Antibody Fv Recognition of a Type II Secretion System F Family Protein

A glycine in a short loop between two helices offers its backbone to the antibody at this site on a type II secretion system F family protein from the Terrabacteria group. The target sequence may represent a single domain. All structures and binding outcomes described here were computed, and none was measured.

Target sequence: MQVTAEELRDWTRDFYNVLMEPNGSSLLDLFSSTIAKQPNHHFQRVLMEVRDALMAGHSLSGAMSQHPDVFNATYITIIRYGEIYGEVDLTLQRFLERPEDMQPRCQVRPPQ

Starting Fv: VH: QVQLVQSGAEVKKPGASVKVSCKASGYNFLLFGIHWVRQAPGQGLEWIGKIGPMFGYTHFNQKFEDRATLTVDRSTSTVYMELSSLRSEDTAVYYCAKGRNYAFLYWGQGTTVTVSS VL: DIQMTQSPSSLSASVGDRVTITCRTSGNIRNKLAWYQQKPGKAPKLLIYNANSLADAVPSRFSGSGSGTDYTLTISSLQPEDFATYYCQHNSELPLTFGGGTKVEIK

Folding the sequences together gives this model.
């Protein structure tokens, strides 16, 4: 089942929220809670693979790039920007303010 | 809980270097940058620079660009700030900080660096 | 670089007073502004982020307002624990810069 832009946006919001909650829960637990909410089983499987790669020390953008049917080039480029500069929180916030950047064929604009 | 624990106080002579550590715990170390801020006695806050831990990218306030070095040890979740060619005006408390959109919610306890002849 | 002009540099106030501190920026920072409280010998404590959002566990007597280049921190009824130095900080671009601070003292 193809992952919709709405499903990706909803998960991105959940992921942003759990990353911003410093309540003592492990990244594994927090990430897993966002996966359990997804009704799309293909999306759940993709997110489990991303989680496992992140836990193994791989970059988030690298892990997401293995799933181009879910994360388009614009999404991956913006996440990689956040990882390079240590700004993944700003990157995820940008997606929530500008959901058009999750659309197919969107180009990443340089930050102003 | 998010915690940033810094190395202890340093006393240095002019011209020396100092290396301050900041060990992070309780959050996703590789996803968020660590910033360094200093405060001279009786003075305000001054941003030194930042490091992205995943790939080691750094950005410095131009004032420090030629003397400051930030490095990361991913295996220990530790960032190091080194300041070389120390002068008396470098006497300050040095803080590491982790933020939410560059608003710094978590700070280390501070490391006093004293530069005197 | 964005310059931060904070005023006043100090003020004297009594418990129960309403305190207002202002921060003016040299360019539009689009609400990307934080306020900190600092007590002697301690690291700064975040009070307000994004100009008007209260940080967790910060008392509701603290509020932030403003837009563009003019921002304000308000303490609606000063308490004994609020005597401290307050700093604004923009986070709209690098380098990050802080205001010069406002020392709030007992009258």
């Amino acid at each position: 089942m193809q992952v919709t832009a709405e499903e990706l946006r909803d998960w991105t919001r959940d992921f942003y929220n759990v990353l911003m909650e410093p309540n003592g829960s492990s990244l594994l637990d927090l990430f897993s809670s966002t996966i359990a909410k997804q009704p799309n089983h293909h999306f759940q499987r993709v997110l489990m693979e991303v989680r496992d790669a992140l836990m193994a020390g791989h970059s988030l953008s690298g892990a997401m790039s293995q799933h181009p049917d879910v994360f388009n080039a614009t999404y991956i480029t913006i996440i990689r920007y956040g990882e390079i500069y240590g700004e993944v929180d700003l990157t995820l916030q940008r997606f929530l303010e500008r959901p058009e950047d999750m659309q197919p064929r969107c180009q990443v604009r340089p930050p102003q | 809980q998010v915690q940033l624990v810094q190395s202890g106080a340093e006393v240095k002579k002019p011209g020396a270097s100092v290396k301050v550590s900041c060990k992070a715990s309780g959050y996703n170390f590789l996803l968020f940058g660590i910033h360094w801020v200093r405060q001279a006695p009786g003075q305000g806050l001054e941003w030194i620079g930042k490091i992205g831990p995943m790939f080691g990218y750094t950005h410095f306030n131009q004032k420090f660009e030629d003397r400051a070095t930030l490095t990361v040890d991913r295996s220990t979740s530790t960032v190091y700030m080194e300041l070389s060619s120390l002068r008396s005006e470098d006497t300050a408390v040095y803080y590491c900080a982790k933020g939410r959109n560059y608003a710094f919610l978590y700070w280390g306890q501070g490391t006093t660096v004293t530069v005197s002849s | 670089d964005i310059q931060m002009t904070q005023s006043p540099s100090s003020l004297s106030a009594s418990v129960g007073d309403r305190v207002t501190i202002t921060c003016r920026t040299s360019g539009n920072i689009r609400n990307k502004l934080a306020w900190y409280q600092q007590k002697p010998g301690k690291a700064p404590k975040l009070l307000i982020y994004n100009a008007n959002s209260l940080a967790d566990a910060v008392p509701s007597r603290f509020s932030g307002s403003g837009s563009g280049t003019d921002y304000t921190l308000t303490i609606s009824s000063l308490q004994p624990e609020d005597f401290a130095t307050y700093y604004c900080q923009h986070n709209s671009e690098l380098p990050l810069t802080f205001g010069g601070g406002t020392k709030v003292e007992i009258k």

Residues are numbered sequentially along each chain, and antibody residues are marked heavy or light. In the starting model that glycine, target G86, formed a backbone hydrogen bond with heavy G33. Beside it, heavy K50 hydrogen bonded to the backbone of target Y85 and formed a salt bridge with target E87. Each step placed a mutation in the parent sequence, meaning the best design up to that point.

1. When heavy M54E was introduced into the parent sequence, predicted binding declined. The methionine, in CDR-H2, had packed against target S59, whereas the glutamate brought a negative charge close to target E83. Heavy N28 and L31 gained contacts with target L27, but heavy R74 lost its hydrogen bond to the backbone of target G57. Repulsion between the carboxylates was a plausible cause, and the methionine was kept.

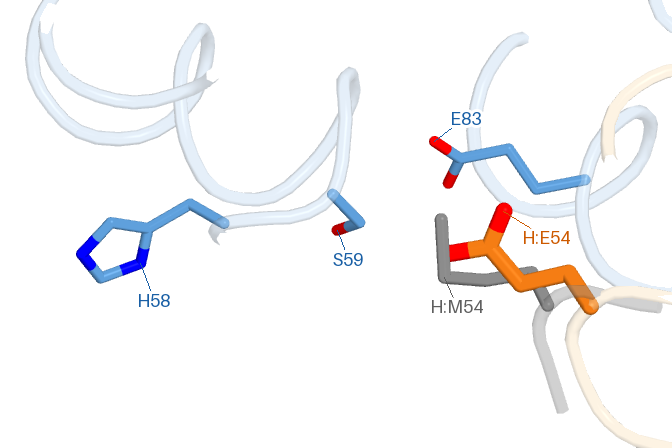
Heavy M54E near target H58, S59 and E83, with the old side chain in gray, the new one in orange and target residues in blue. Here and below, any dashes link polar atoms that lie close in one sampled model; the description keeps to bonds found in a majority of the models.

2. Heavy F32H was predicted to be strongly detrimental to binding. In CDR-H1, the phenylalanine had rested against target D89, and the histidine lay against target L19 instead. A smaller, more polar ring probably filled this space less well, although the shift in contacts said little about why the penalty was so large. The parent sequence was unchanged.

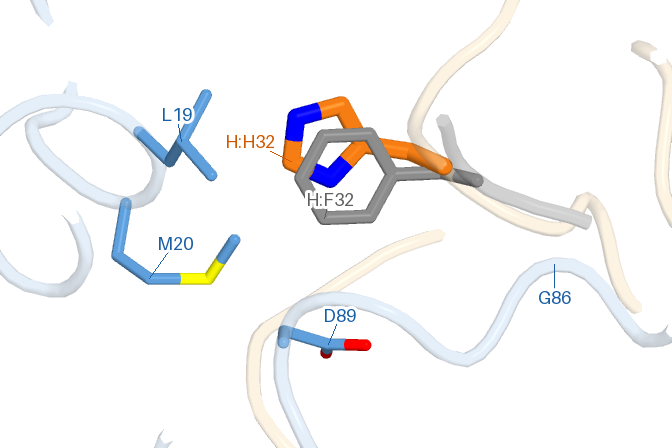
Heavy F32H with target L19, M20, G86 and D89.

3. Heavy F55Q appeared unfavorable to binding in the model and was discarded. The CDR-H2 phenylalanine had spanned target S59, E83 and I84, of which the glutamine retained only I84. Heavy M54 shifted from target S59 to E83, heavy L31 left target V88, and the heavy R74 hydrogen bond was lost. The broad ring may therefore have both covered this surface and steadied its neighbors.

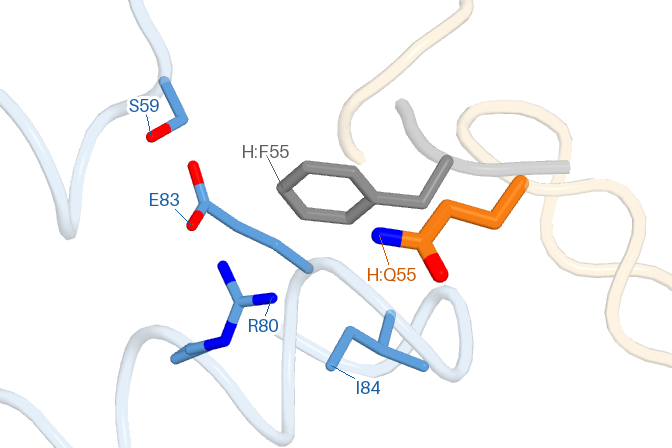
Heavy F55Q with target S59, R80, E83 and I84.

4. With heavy N28I in place, predicted binding improved. The CDR-H1 asparagine had touched target L27, and the isoleucine kept that contact while also reaching target L19. A nonpolar side chain likely suited these leucines better than an amide, which gives up hydrogen bonds to water when buried. The mutation was carried into the parent sequence.

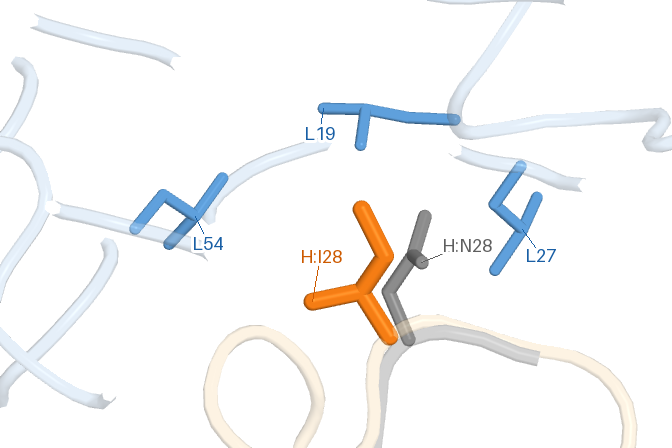
Heavy N28I with target L19, L27 and L54.

5. Heavy L31Q was computed to be highly detrimental and was not retained. In the updated parent sequence, this CDR-H1 leucine lay against target L19, L60, E83 and V88. The glutamine kept target E83 and V88, reached L54 and hydrogen bonded to E83, but let go of L19 and L60. Heavy F55 also lost target S59, while heavy F32 and N101 gained contacts. The new hydrogen bond apparently could not repay the cost of placing an amide in largely hydrophobic surroundings.

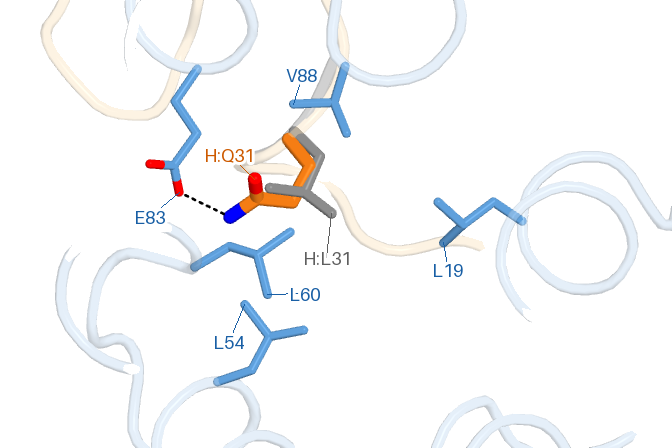
Heavy L31Q with target L19, L54, L60, E83 and V88.

6. Heavy Y57W seemed inconsequential for predicted binding. The CDR-H2 tyrosine had packed on target I84 and Y85, and the tryptophan did the same while extending to P111 near the target's C terminus. Either aromatic ring evidently covered the useful surface, and the extra reach brought no clear return. The tyrosine stayed.

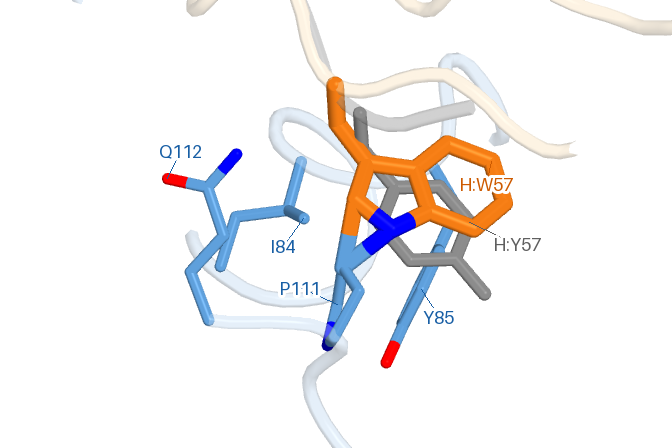
Heavy Y57W with target I84, Y85, P111 and Q112.

7. On introduction of heavy Y102D, modelled binding held steady. Tyrosine and aspartate both contacted target L90 from CDR-H3, and in the mutant the neighboring heavy N101 hydrogen bonded to target Y16 and D89. Either the ring contributed little or these bonds offset its loss. The mutation was not adopted.

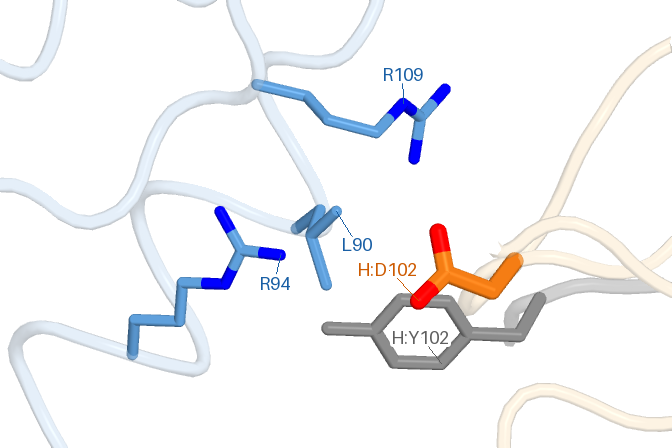
Heavy Y102D with target L90, R94 and R109.

8. Heavy G52A was predicted to be beneficial for binding. The CDR-H2 glycine had only grazed target I84, Y85 and G86, whereas the alanine packed against Y85. Its methyl group probably filled a small gap beside the backbone hydrogen bonds, and it may also have stiffened the antibody loop. Although heavy L31 lost touch with target L19, the alanine joined heavy I28 in the parent sequence.

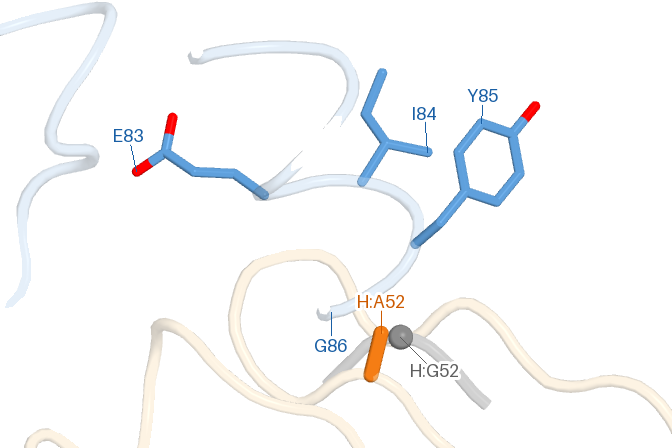
Heavy G52A with target E83, I84, Y85 and G86.

9. Heavy M54I appeared unfavorable in the predictions and was set aside. Like the methionine it replaced, the isoleucine packed on target S59 and E83, but the adjacent heavy F55 lost both of those contacts. Branching close to the backbone may have crowded the phenylalanine. Taken with step 1, this suggested that the position needed a flexible shape as well as an uncharged side chain.

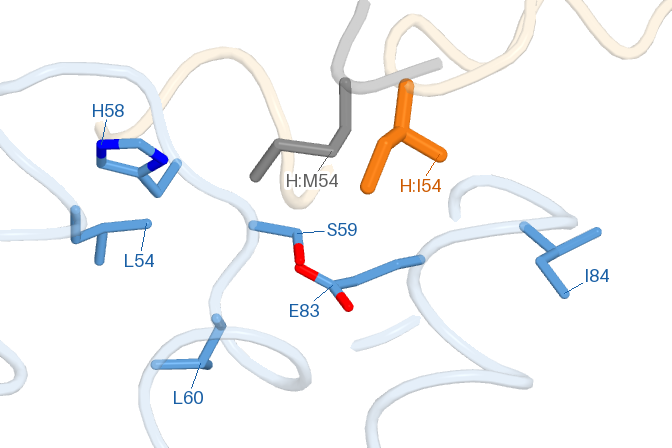
Heavy M54I with target L54, H58, S59, L60, E83 and I84.

10. When light K32R was introduced, predicted binding stayed about the same. Neither the lysine nor the arginine at this CDR-L1 position made a persistent contact with the target. An exchange that preserved charge outside the contact surface had little to act on, and the lysine remained.

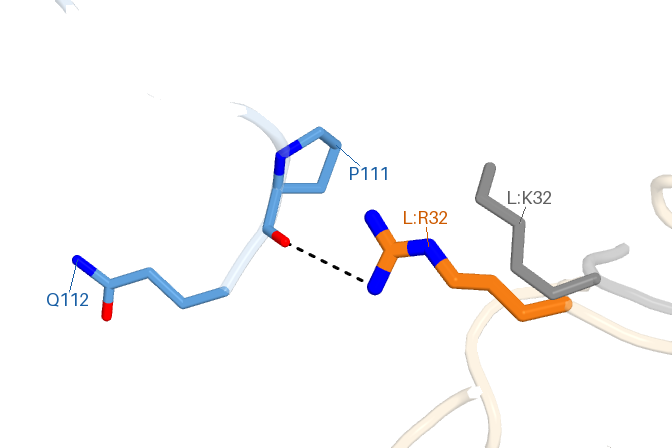
Light K32R with target P111 and Q112.

11. Heavy Y57W, now made alongside heavy A52, was computed to be neutral for binding. In this parent sequence the tyrosine packed only on target Y85, and the tryptophan added I84. As in step 6, wider coverage did not translate into an advantage, so the tyrosine was again kept.

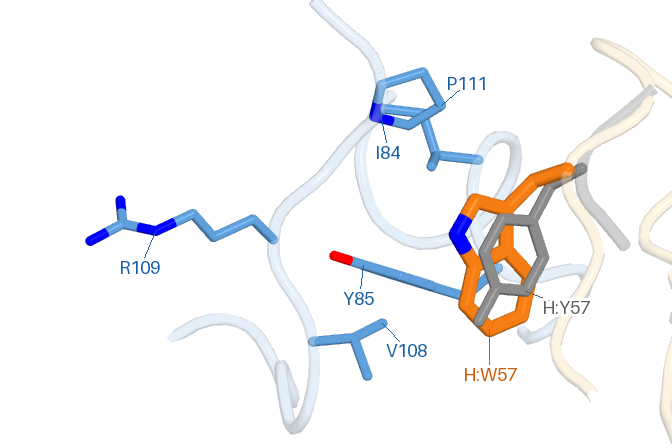
Heavy Y57W with target I84, Y85, V108, R109 and P111.

12. Heavy I28F seemed favorable to binding in the model. The phenylalanine preserved the isoleucine's contacts with target L19 and L27 and extended to target F31 and L54. Heavy L30 also settled against target G57, and heavy M54 against target H58. The progression from asparagine through isoleucine to phenylalanine suggested a hydrophobic pocket that the smaller side chains had left partly empty. This design became the parent sequence.

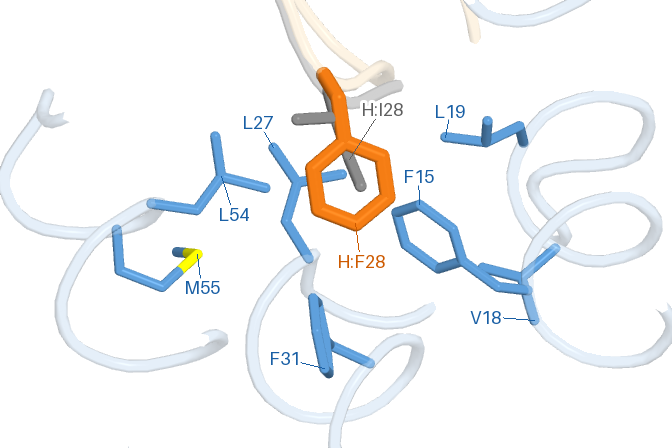
Heavy I28F with target F15, V18, L19, L27, F31, L54 and M55.

13. With heavy Y102F introduced, predicted binding held level. Both rings packed against target L90, so the tyrosine hydroxyl appeared dispensable. Together with the aspartate of step 7, this pointed to a permissive position, and the parent sequence was left as it stood.

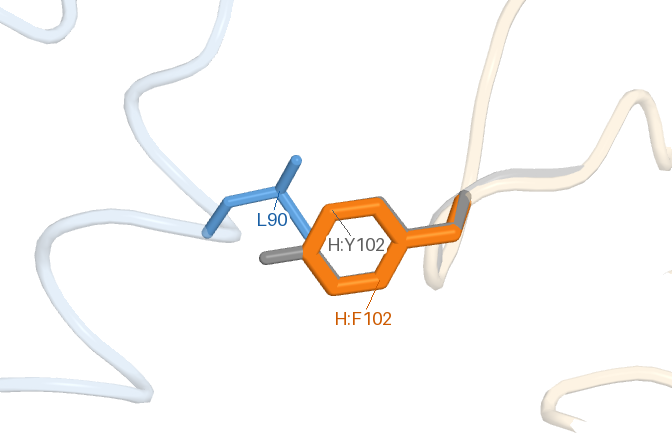
Heavy Y102F with target L90.

14. Heavy N101L was predicted to be neutral for binding. The CDR-H3 asparagine had only brushed target Y16, M20, D89, L90 and Q93. The leucine packed against all of these except Y16, and its backbone hydrogen bonded to target D89. The contacts did not explain why this closer fit brought no gain, and the asparagine was retained.

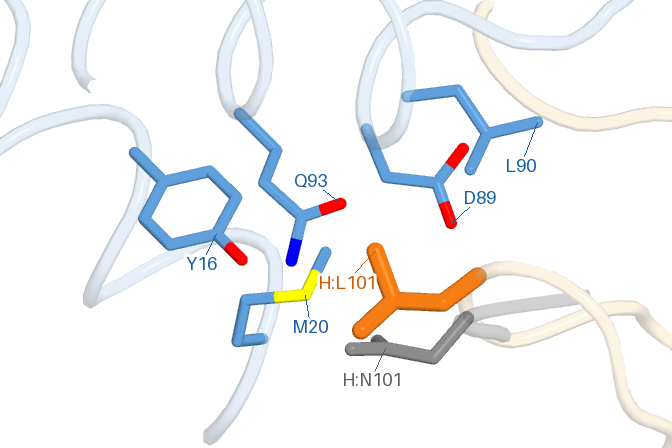
Heavy N101L with target Y16, M20, D89, L90 and Q93.

15. Heavy Y27T appeared strongly unfavorable to modelled binding and was rejected. The tyrosine had scarcely touched target L27, and the threonine was similarly slight in its contact with target L27 and L28. Further along CDR-H1, however, heavy F28 lost target L19, heavy L31 lost target L54, and heavy F32 lost target D89. New contacts from heavy N101 did not compensate. The tyrosine may have acted as a support that held the loop's hydrophobic side chains in position.

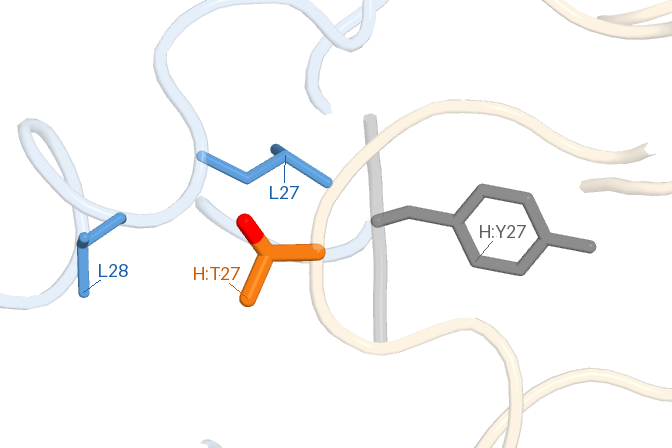
Heavy Y27T with target L27 and L28, the old binder laid onto the new pose.

16. When heavy N101M was introduced, computed binding was essentially unchanged. Where the asparagine had made only glancing contact, the methionine packed on target M20, D89, L90 and Q93 and formed the same backbone hydrogen bond as the leucine of step 14. This partly polar surface seemed to accept nonpolar side chains without rewarding them, and the mutation was not carried forward.

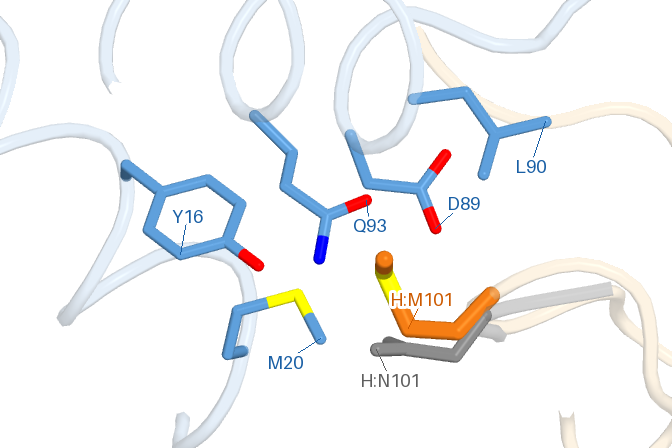
Heavy N101M with target Y16, M20, D89, L90 and Q93.

17. Heavy M54E, placed in the parent sequence containing heavy F28 and A52, was predicted to be severely detrimental. The methionine had packed on target H58, S59 and E83. The glutamate lost H58 and again set its charge beside E83. Heavy L31 left target L54 and heavy F55 left target S59, while the CDR-H3 contacts rearranged. The penalty exceeded that of step 1, perhaps because a more closely fitted interface had less room to relieve the repulsion. The methionine was kept.

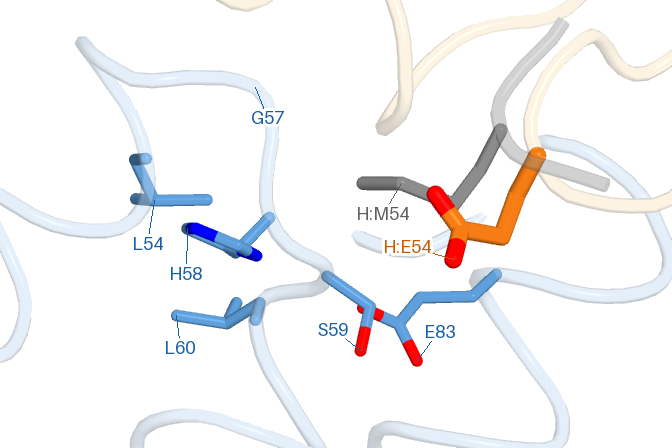
Heavy M54E with target L54, G57, H58, S59, L60 and E83.

The best design overall came from step 12 and differed from the start by heavy N28F+G52A. Its predicted binding was far better than that of the starting Fv, and its interface was modelled with confidence.

Final Fv: VH: QVQLVQSGAEVKKPGASVKVSCKASGYFFLLFGIHWVRQAPGQGLEWIGKIAPMFGYTHFNQKFEDRATLTVDRSTSTVYMELSSLRSEDTAVYYCAKGRNYAFLYWGQGTTVTVSS VL: DIQMTQSPSSLSASVGDRVTITCRTSGNIRNKLAWYQQKPGKAPKLLIYNANSLADAVPSRFSGSGSGTDYTLTISSLQPEDFATYYCQHNSELPLTFGGGTKVEIK

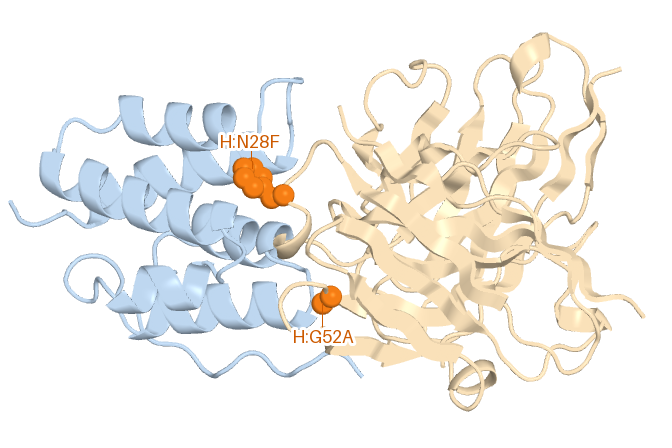
The final complex, with the target in pale blue, the binder in pale orange and the side chains that differ from the start as orange spheres.

The predictions favored an interface carried by CDR-H1 and CDR-H2. They preferred a large hydrophobic ring at heavy 28, facing target L19, L27, F31 and L54, a leucine at heavy 31 against target L54, L60 and V88, and a phenylalanine at heavy 32 against target L19 and D89. Tyrosine at heavy 27 was favored despite its minimal direct contact.

In CDR-H2, the models favored alanine at heavy 52 against target Y85, a flexible, uncharged methionine at heavy 54, and phenylalanine at heavy 55 across target S59, E83 and I84. The polar anchors from heavy G33, K50 and R74 were present in the final model, but those residues were never mutated, so their contribution remained untested. Heavy 57, 101 and 102 and light 32 tolerated the substitutions tried without predicted gain.

The changes to avoid, according to the predictions, were a negative charge or an early branch at heavy 54 beside target E83, polar replacements at heavy 31, 32 and 55, and loss of the ring at heavy 27.